# Design review: a minibinder for the transposase RayT

The target was the REP element-mobilizing transposase RayT from Bacillaceae.

Target sequence: MGRKRREWIPHAYHHIYARGNNRQNIFCDSIDMMEVFRLLTMIHNESSISICAYCIMTNHYHLLLKSEETSISKVMGIFNKRYTDYFNQKYHHVGHVFQQRFNSSPILSPQDLLQVSKYIHRNPISTKKPMVDRMEDYPYCSYQFYKKDRTPLYPFMNMLELPTSFILQSEKTIQHYCKYVEEVPESIQY

Starting binder sequence: MSLEEKFEALGEVFGKIARRQSAHQFFSVLMRFLFELGDDSIFDEKEVRRRIRELFRRNKNASREEWERAVKALINEFLEKVLRSQ

Predicted starting complex, target first:
């Protein structure tokens, strides 16, 4: 019996996430964070990936990523290997950096894409000790580009997908997407 | 939202955002939108791609207002084509 294979749907975004071993910090400083974006840019230049949401926390990451020409496993295999090599060299670490290679789930509806994007974009304020007071102030999350009138720094960023998915759900504009992201989940207080 | 309202909203989003995106990113999302809301048999993907590449080339140095007008005009042409097909 072979191992469980990750599903790859070339025309769909996939929710991709991974965590450091024993919840350790694996993105410890701004240079480590910039290495993440350097690697994603390198992979984009070779494989034309598309990302519509991301958040890089100190001990885990989340991506909404589409790859039409190269499998998710190959894309993320390269990313995880290269980041592991970088981390081990910089911190004199031996062995695996990530608890497992990564998790990947295809997103099959605009509704689900919006829900996962909201989860990702709220990550910096949803931890026990929030990283920032406002989601848009966390520099390693894509929400800043949706909320602030800022050009995305990275060629892999697709800023059209989420607002367009909102329109398809019979909702309105990028301003309404940001309002949707910022709404506190209604029923948690019970 | 009516079809007309969805195309108007798309024109606003693409007008504000797509100047900072690539022609390929514009095309990819636009084609998904047209497929979801229109009869995809009325749109030739090669022709749509050509129109978008031309939009980007002709508006390389456009002001924000000029860009927004050009995008909205293009989106409205697609709306009119969908409406004629009904």
């Amino acid at each position: 019996m072979g191992r469980k294979r990750r599903e790859w749907i070339p025309h769909a975004y996939h929710h991709i996430y991974a965590r450091g071993n024993n919840r350790q910090n694996i993105f410890c400083d701004s240079i480590d964070m910039m290495e993440v974006f350097r690697l994603l840019t390198m992979i984009h230049n070779e494989s034309s990936i598309s990302i519509c949401a991301y958040c890089i926390m100190t001990n885990h990451y989340h991506l909404l990523l589409k790859s039409e020409e190269t499998s998710i496993s190959k894309v993320m295999g390269i990313f995880n290997k290269r980041y592991t090599d970088y981390f081990n060299q910089k911190y004199h670490h031996v062995g695996h950096v990530f608890q497992q290679r990564f998790n990947s789930s295809p997103i099959l509806s605009p509704q689900d894409l919006l829900q996962v994007s909201k989860y990702i974009h709220r990550n910096p304020i949803s931890t026990k000790k929030p990283m920032v007071d406002r989601m848009e102030d966390y520099p390693y999350c894509s929400y800043q580009f949706y909320k602030k009138d800022r050009t995305p720094l990275y060629p892999f960023m697709n800023m059209l997908e989420l607002p367009t998915s909102f329109i398809l759900q019979s909702e309105k504009t990028i301003q309404h997407y940001c309002k949707y992201v910022e709404e506190v989940p209604e029923s948690i207080q019970y | 939202m009516s079809l007309e309202e969805k195309f108007e909203a798309l024109g606003e989003v693409f007008g504000k955002i797509a100047r900072r995106q690539s022609a390929h990113q514009f095309f990819s999302v636009l084609m998904r939108f047209l497929f979801e809301l229109g009869d995809d048999s009325i749109f030739d993907e090669k022709e749509v791609r050509r129109r978008i590449r031309e939009l980007f080339r002709r508006n390389k140095n456009a002001s924000r207002e000029e860009w927004e007008r050009a995008v909205k005009a293009l989106i409205n042409e697609f709306l009119e084509k969908v409406l004629r097909s009904q």

All structures and effects on binding were computed, not measured.

## Helices 1 and 2 along the target's 160–168 helix

Adding Val13Leu to the binder was predicted to tighten binding. In helix 1, valine had packed against target Pro163 and Ile167, and the longer leucine also reached Thr164, probably filling this largely nonpolar surface better. Binder Lys6 gained a hydrogen bond to the backbone of target Leu168, while binder Leu10 lost contact with Ile167. The variant became the parent sequence.

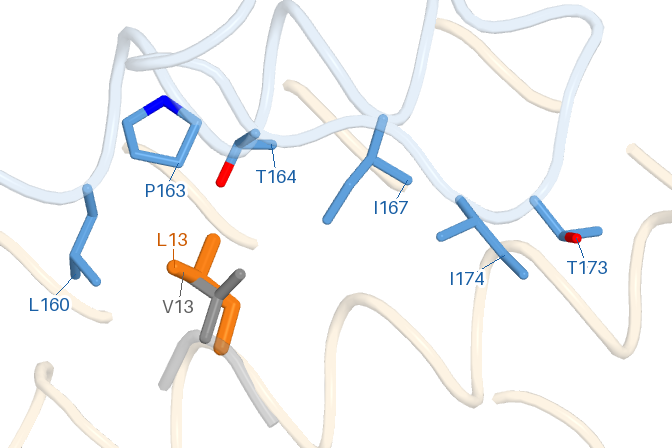
Val13Leu, with the old side chain in gray, the new one in orange and target residues, including Pro163, Thr164 and Ile167, in blue. Dashes in these pictures mark polar contacts in a single prediction; the discussion ignores those that don't recur across predictions.

Carrying Glu36Phe, the binder formed a weaker modelled interaction than the parent sequence. The helix 2 glutamate had rested on target Leu168, and the ring touched both Leu168 and Pro110. That extra nonpolar contact did not explain the decline, and the mutation was set aside.

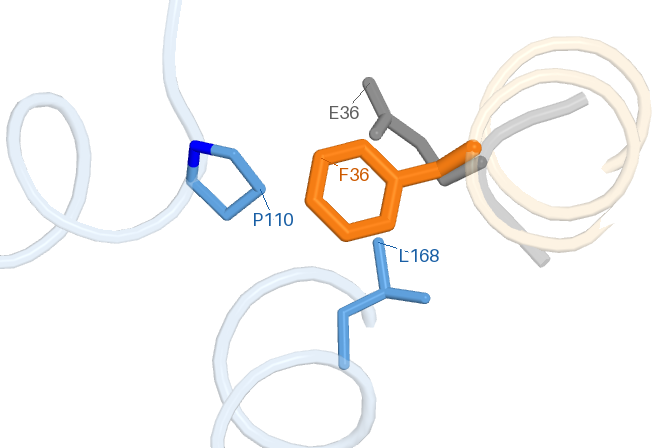
Glu36Phe beside target Pro110 and Leu168.

With Gln25Asn, the binder was expected to bind more tightly. From helix 2, glutamine had hydrogen-bonded to the backbone of target Pro155 and Met157, whereas asparagine lay against Asn158. Binder Gln21 also lost its bond to Met157. The shorter amide may have fitted this target loop more comfortably, though the contacts alone showed no clear advantage. Asn25 was kept.

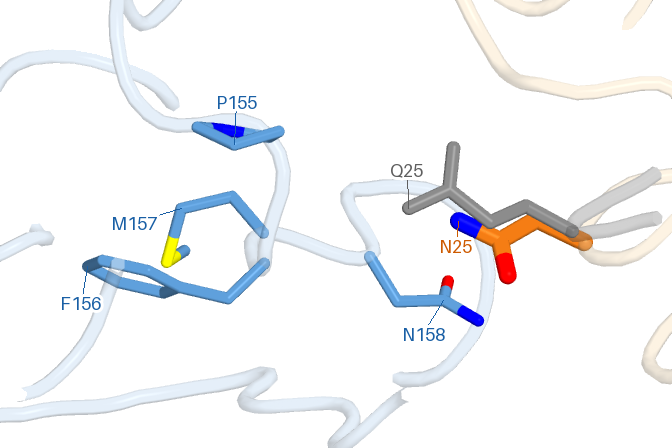
Gln25Asn beside target Pro155, Met157 and Asn158.

Combining Lys6Met, Leu13Phe, Phe14Glu and Phe33Leu was predicted to weaken binding greatly. The variant could not be placed reliably on the target, so its contacts were unknown. Binder Phe14 had covered target Leu160, where a charge would probably be costly, and binder Leu13 and Phe33 had packed farther along that helix. No single mutation could be blamed, and none was kept.

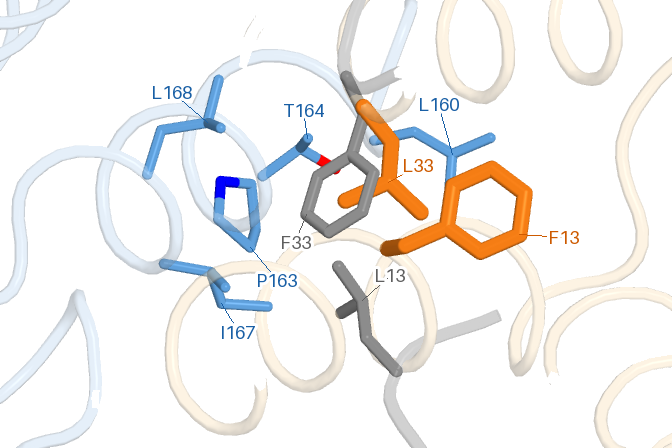
Leu13Phe and Phe33Leu laid onto the parent's pose, near target Pro163, Thr164, Ile167 and Leu168.

With Val29Ala and Glu36Phe together, the computed interaction was far weaker than that of the parent sequence. Alanine in helix 2 still touched target Leu160 and Glu161 but lost Thr164, while the ring added Ser109 and Pro110 to the existing Leu168 contact. Binder Lys6 also lost its hydrogen bond to the target backbone. These losses may have outweighed the gains, and the pair was dropped.

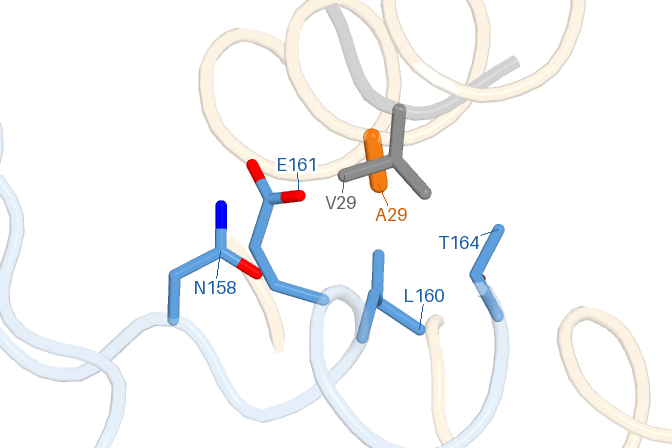
Val29Ala beside target Leu160, Glu161 and Thr164.

With Leu10Arg, Phe14Tyr, Phe26Ala and Arg32Phe, the binder was expected to bind much less tightly. No dependable bound structure emerged. Binder Arg32 had formed a salt bridge with target Glu161 and a hydrogen bond with Ser165, neither of which a phenyl ring can supply. The binder positions facing target Thr164 and Leu160, 10 and 14, also became more polar, while Phe26 had only grazed the target. The effects could not be separated, and the parent sequence stood.

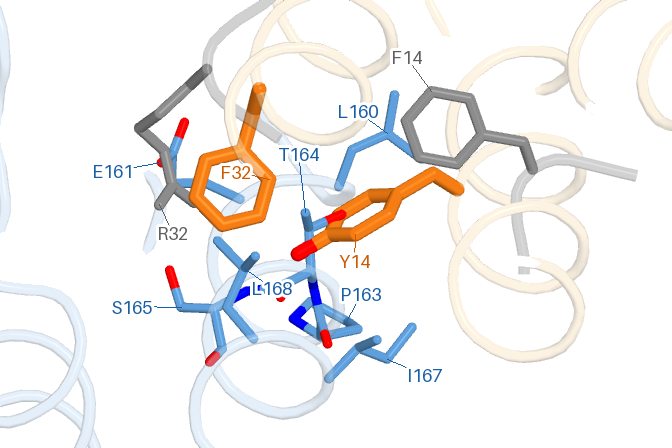
Arg32Phe and Phe14Tyr laid onto the parent's pose, near target Leu160, Glu161 and Ser165.

Adding Val29Ala alone was predicted to weaken binding. Valine had spanned target Leu160, Glu161 and Thr164, but alanine reached only Leu160. The branched side chain apparently supplied useful packing in this background, and it stayed.

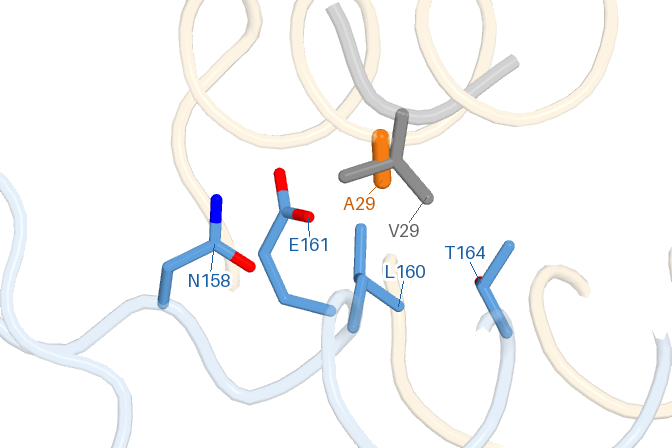
Val29Ala with target Asn158, Leu160, Glu161 and Thr164.

## Helix 2, its flanking loops and the neighboring helices

Carrying Glu36Phe and Asp39Ala, the binder formed a stronger modelled interaction than the parent sequence. The ring again added target Pro110 to the Leu168 contact, while binder loop position 39 had no stable contact before or after. Removing its charge may have helped indirectly. However, Glu36Phe had been tried alone only before Asn25 was present, so Asp39Ala could not be given sole credit. Both mutations were carried forward.

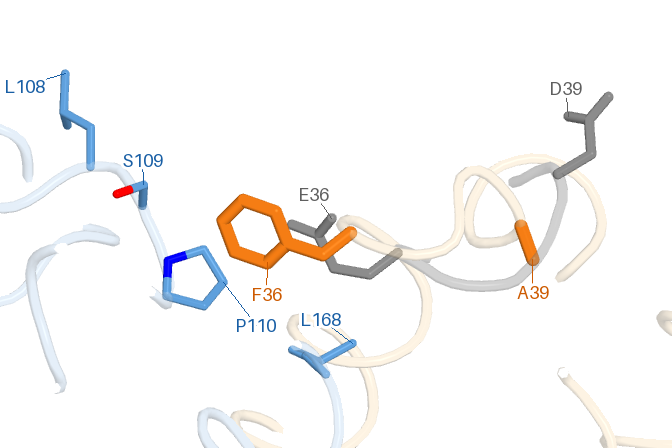
Glu36Phe and Asp39Ala, with target Leu108, Ser109, Pro110 and Leu168.

With Gln21Leu, the binder was expected to bind far less tightly. In the loop between helices 1 and 2, glutamine had lain against target Asn158, Met159 and Leu160 and hydrogen-bonded to the Met159 backbone. Leucine lost Met159 altogether, and binder Asn25 lost its packing against Asn158. The amide probably anchored this loop as a hydrocarbon could not, and Gln21 was retained.

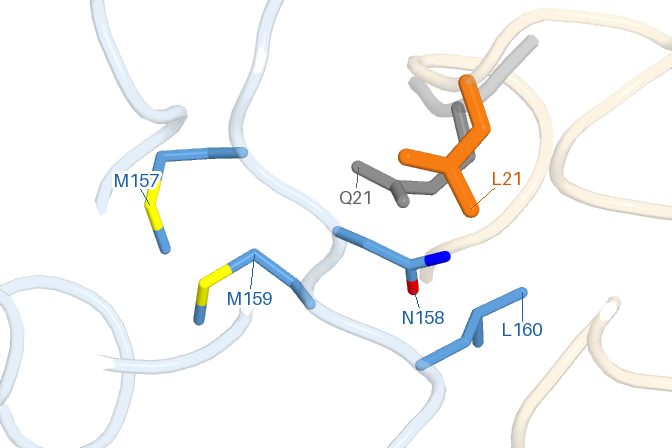
Gln21Leu beside target Asn158, Met159 and Leu160.

Introducing Lys6Arg, Leu10Gln, Phe33Trp and Leu37Val was predicted to make binding much weaker. The original residues had together covered target Thr164, Ile167 and Leu168, and the variant's position was too uncertain to read new contacts. Changing size and polarity across this patch may have spoiled its fit. The set was discarded.

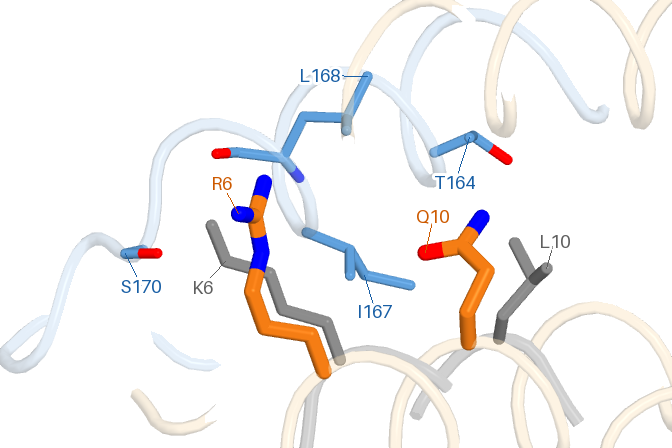
Lys6Arg and Leu10Gln laid onto the parent's pose, near target Thr164, Ile167 and Leu168.

Carrying Ala18Met, Arg20Asn, Gln21Trp and Val29Ala, the binder had a weaker computed interaction than the parent sequence. Binder position 18 lost target Leu160, and Asn20 kept a hydrogen bond to target Thr151 but lacked the charge for arginine's salt bridge with Asp149. Binder Trp21 touched only target Leu160, giving up the Met159 backbone bond, and Ala29 no longer reached target Thr164. New contacts from binder His24 to target Ser48 and Ser50 apparently did not compensate, and nothing was kept.

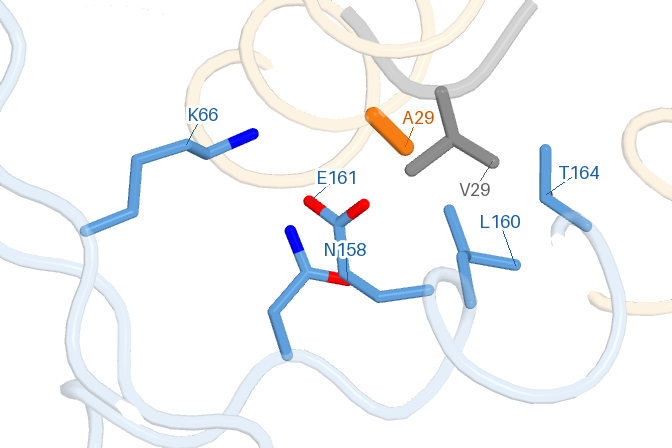
Val29Ala with target Lys66, Leu160, Glu161 and Thr164.

With Phe35Trp, the binder was expected to bind less tightly. Neither ring at this helix 2 position held a lasting contact with the target. Binder Arg32 exchanged its hydrogen bond to target Ser165 for one to the His11 backbone, so the cost may have been indirect. The parent sequence was unchanged.

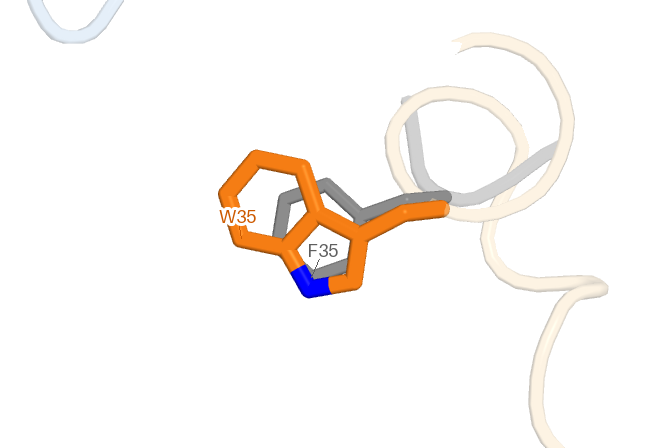
Phe35Trp, with no target residue close enough to be drawn.

Adding Lys6Gly, Phe14Ile, Phe33His and Phe36Trp was predicted to weaken binding sharply. The binder shifted, and its positions 6 and 14 lost their hold on the target. Binder His33 only brushed target Thr164 and Ile167, and Trp36 kept target Pro110 but lost Leu168. Binder Ala9 and Leu13 also left Ile167. This broad loss of nonpolar packing was a plausible cause, and the variant was dropped.

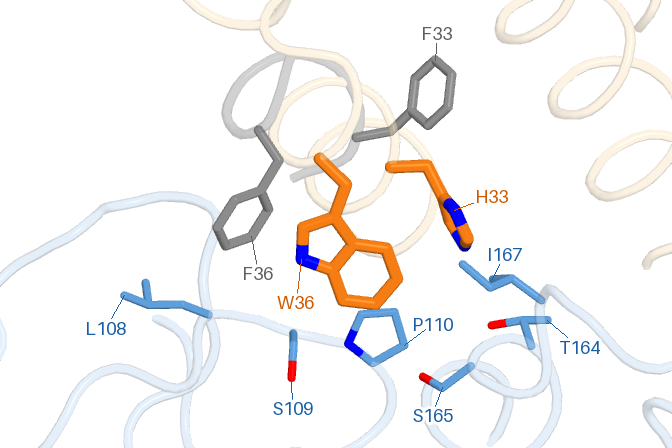
Phe36Trp and Phe33His, with the old binder laid onto the new pose, near target Pro110, Thr164 and Ile167.

## The far end of helix 2 and the adjacent target loops

Carrying Val29Ala, Phe35Trp, Asp40Leu and Glu45Lys, the binder formed a stronger modelled interaction than the parent sequence. Binder positions 35, 40 and 45 had previously made no stable target contact. Now Trp35 packed against target Ile9, His11 and Ala12, and His11 was also met by binder Leu40 in the loop and, faintly, by Lys45 in helix 3. Binder Ala29 again retained only target Leu160. Since Val29Ala and Phe35Trp had each fared worse alone, the gain probably depended on context, perhaps with leucine and tryptophan forming a joint nonpolar patch. All four were kept.

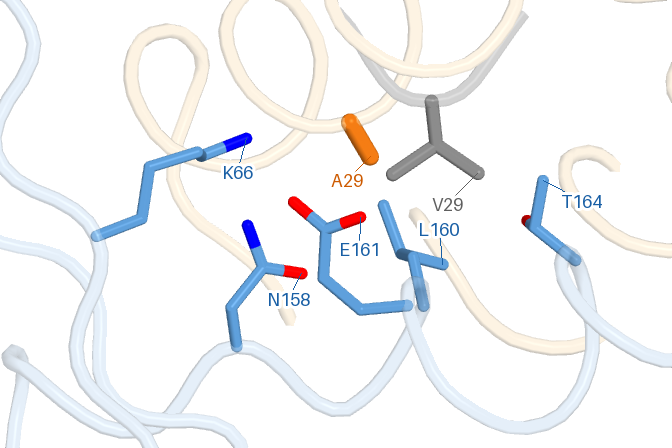
Val29Ala near target Lys66, Asn158, Leu160, Glu161 and Thr164.

With Phe36Tyr, the binder was expected to bind about as tightly as before. Both rings lay against target Leu108, Ser109, Pro110 and Leu168, and tyrosine added a hydrogen bond to the Leu108 backbone. That bond may only have repaid the cost of removing water from the hydroxyl. Phe36 remained.

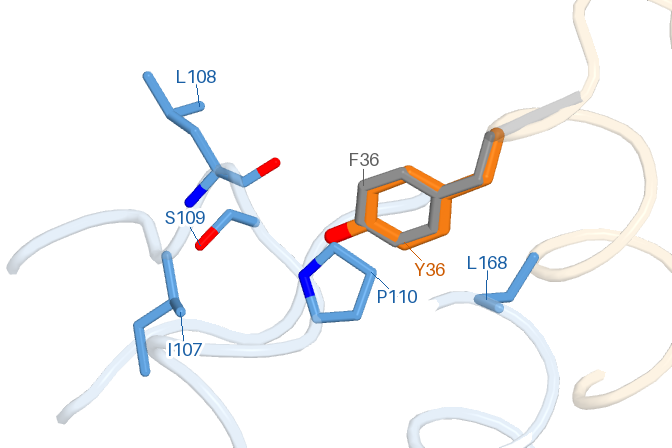
Phe36Tyr beside target Leu108, Ser109, Pro110 and Leu168.

## The whole interface

The best design carried Val13Leu, Gln25Asn, Val29Ala, Phe35Trp, Glu36Phe, Asp39Ala, Asp40Leu and Glu45Lys. It was predicted to bind far better than the starting binder, and its interface was modelled with confidence.

Final binder sequence: MSLEEKFEALGELFGKIARRQSAHNFFSALMRFLWFLGALSIFDKKEVRRRIRELFRRNKNASREEWERAVKALINEFLEKVLRSQ

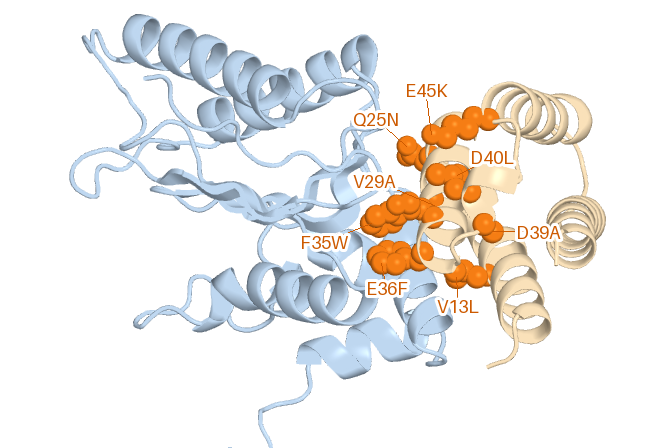
The final complex, with the target in pale blue, the binder in pale orange and side chains that differ from the start as orange spheres.

The predictions favored nonpolar cover along the target helix from Leu160 to Leu168, supplied by binder Leu10, Leu13, Phe14, Ile17, Phe33 and Leu37, although only Leu13 was tested alone. At the target's 155–159 loop they favored amides, with glutamine at binder position 21 and the shorter asparagine at 25. Binder Arg20 and Arg32 paired with target Asp149 and Glu161.

Other preferences depended on context. Binder Phe36, against target Pro110 and Leu168, and Trp35 with Leu40, around target His11, were favored only within combinations, and tyrosine served about equally at 36. Valine was preferred at binder position 29 in isolation, despite the alanine in the best design. The predictions argued against replacing Gln21 with a hydrophobic residue, against changing several of the central packing residues at once, and against assuming that an added contact means tighter binding.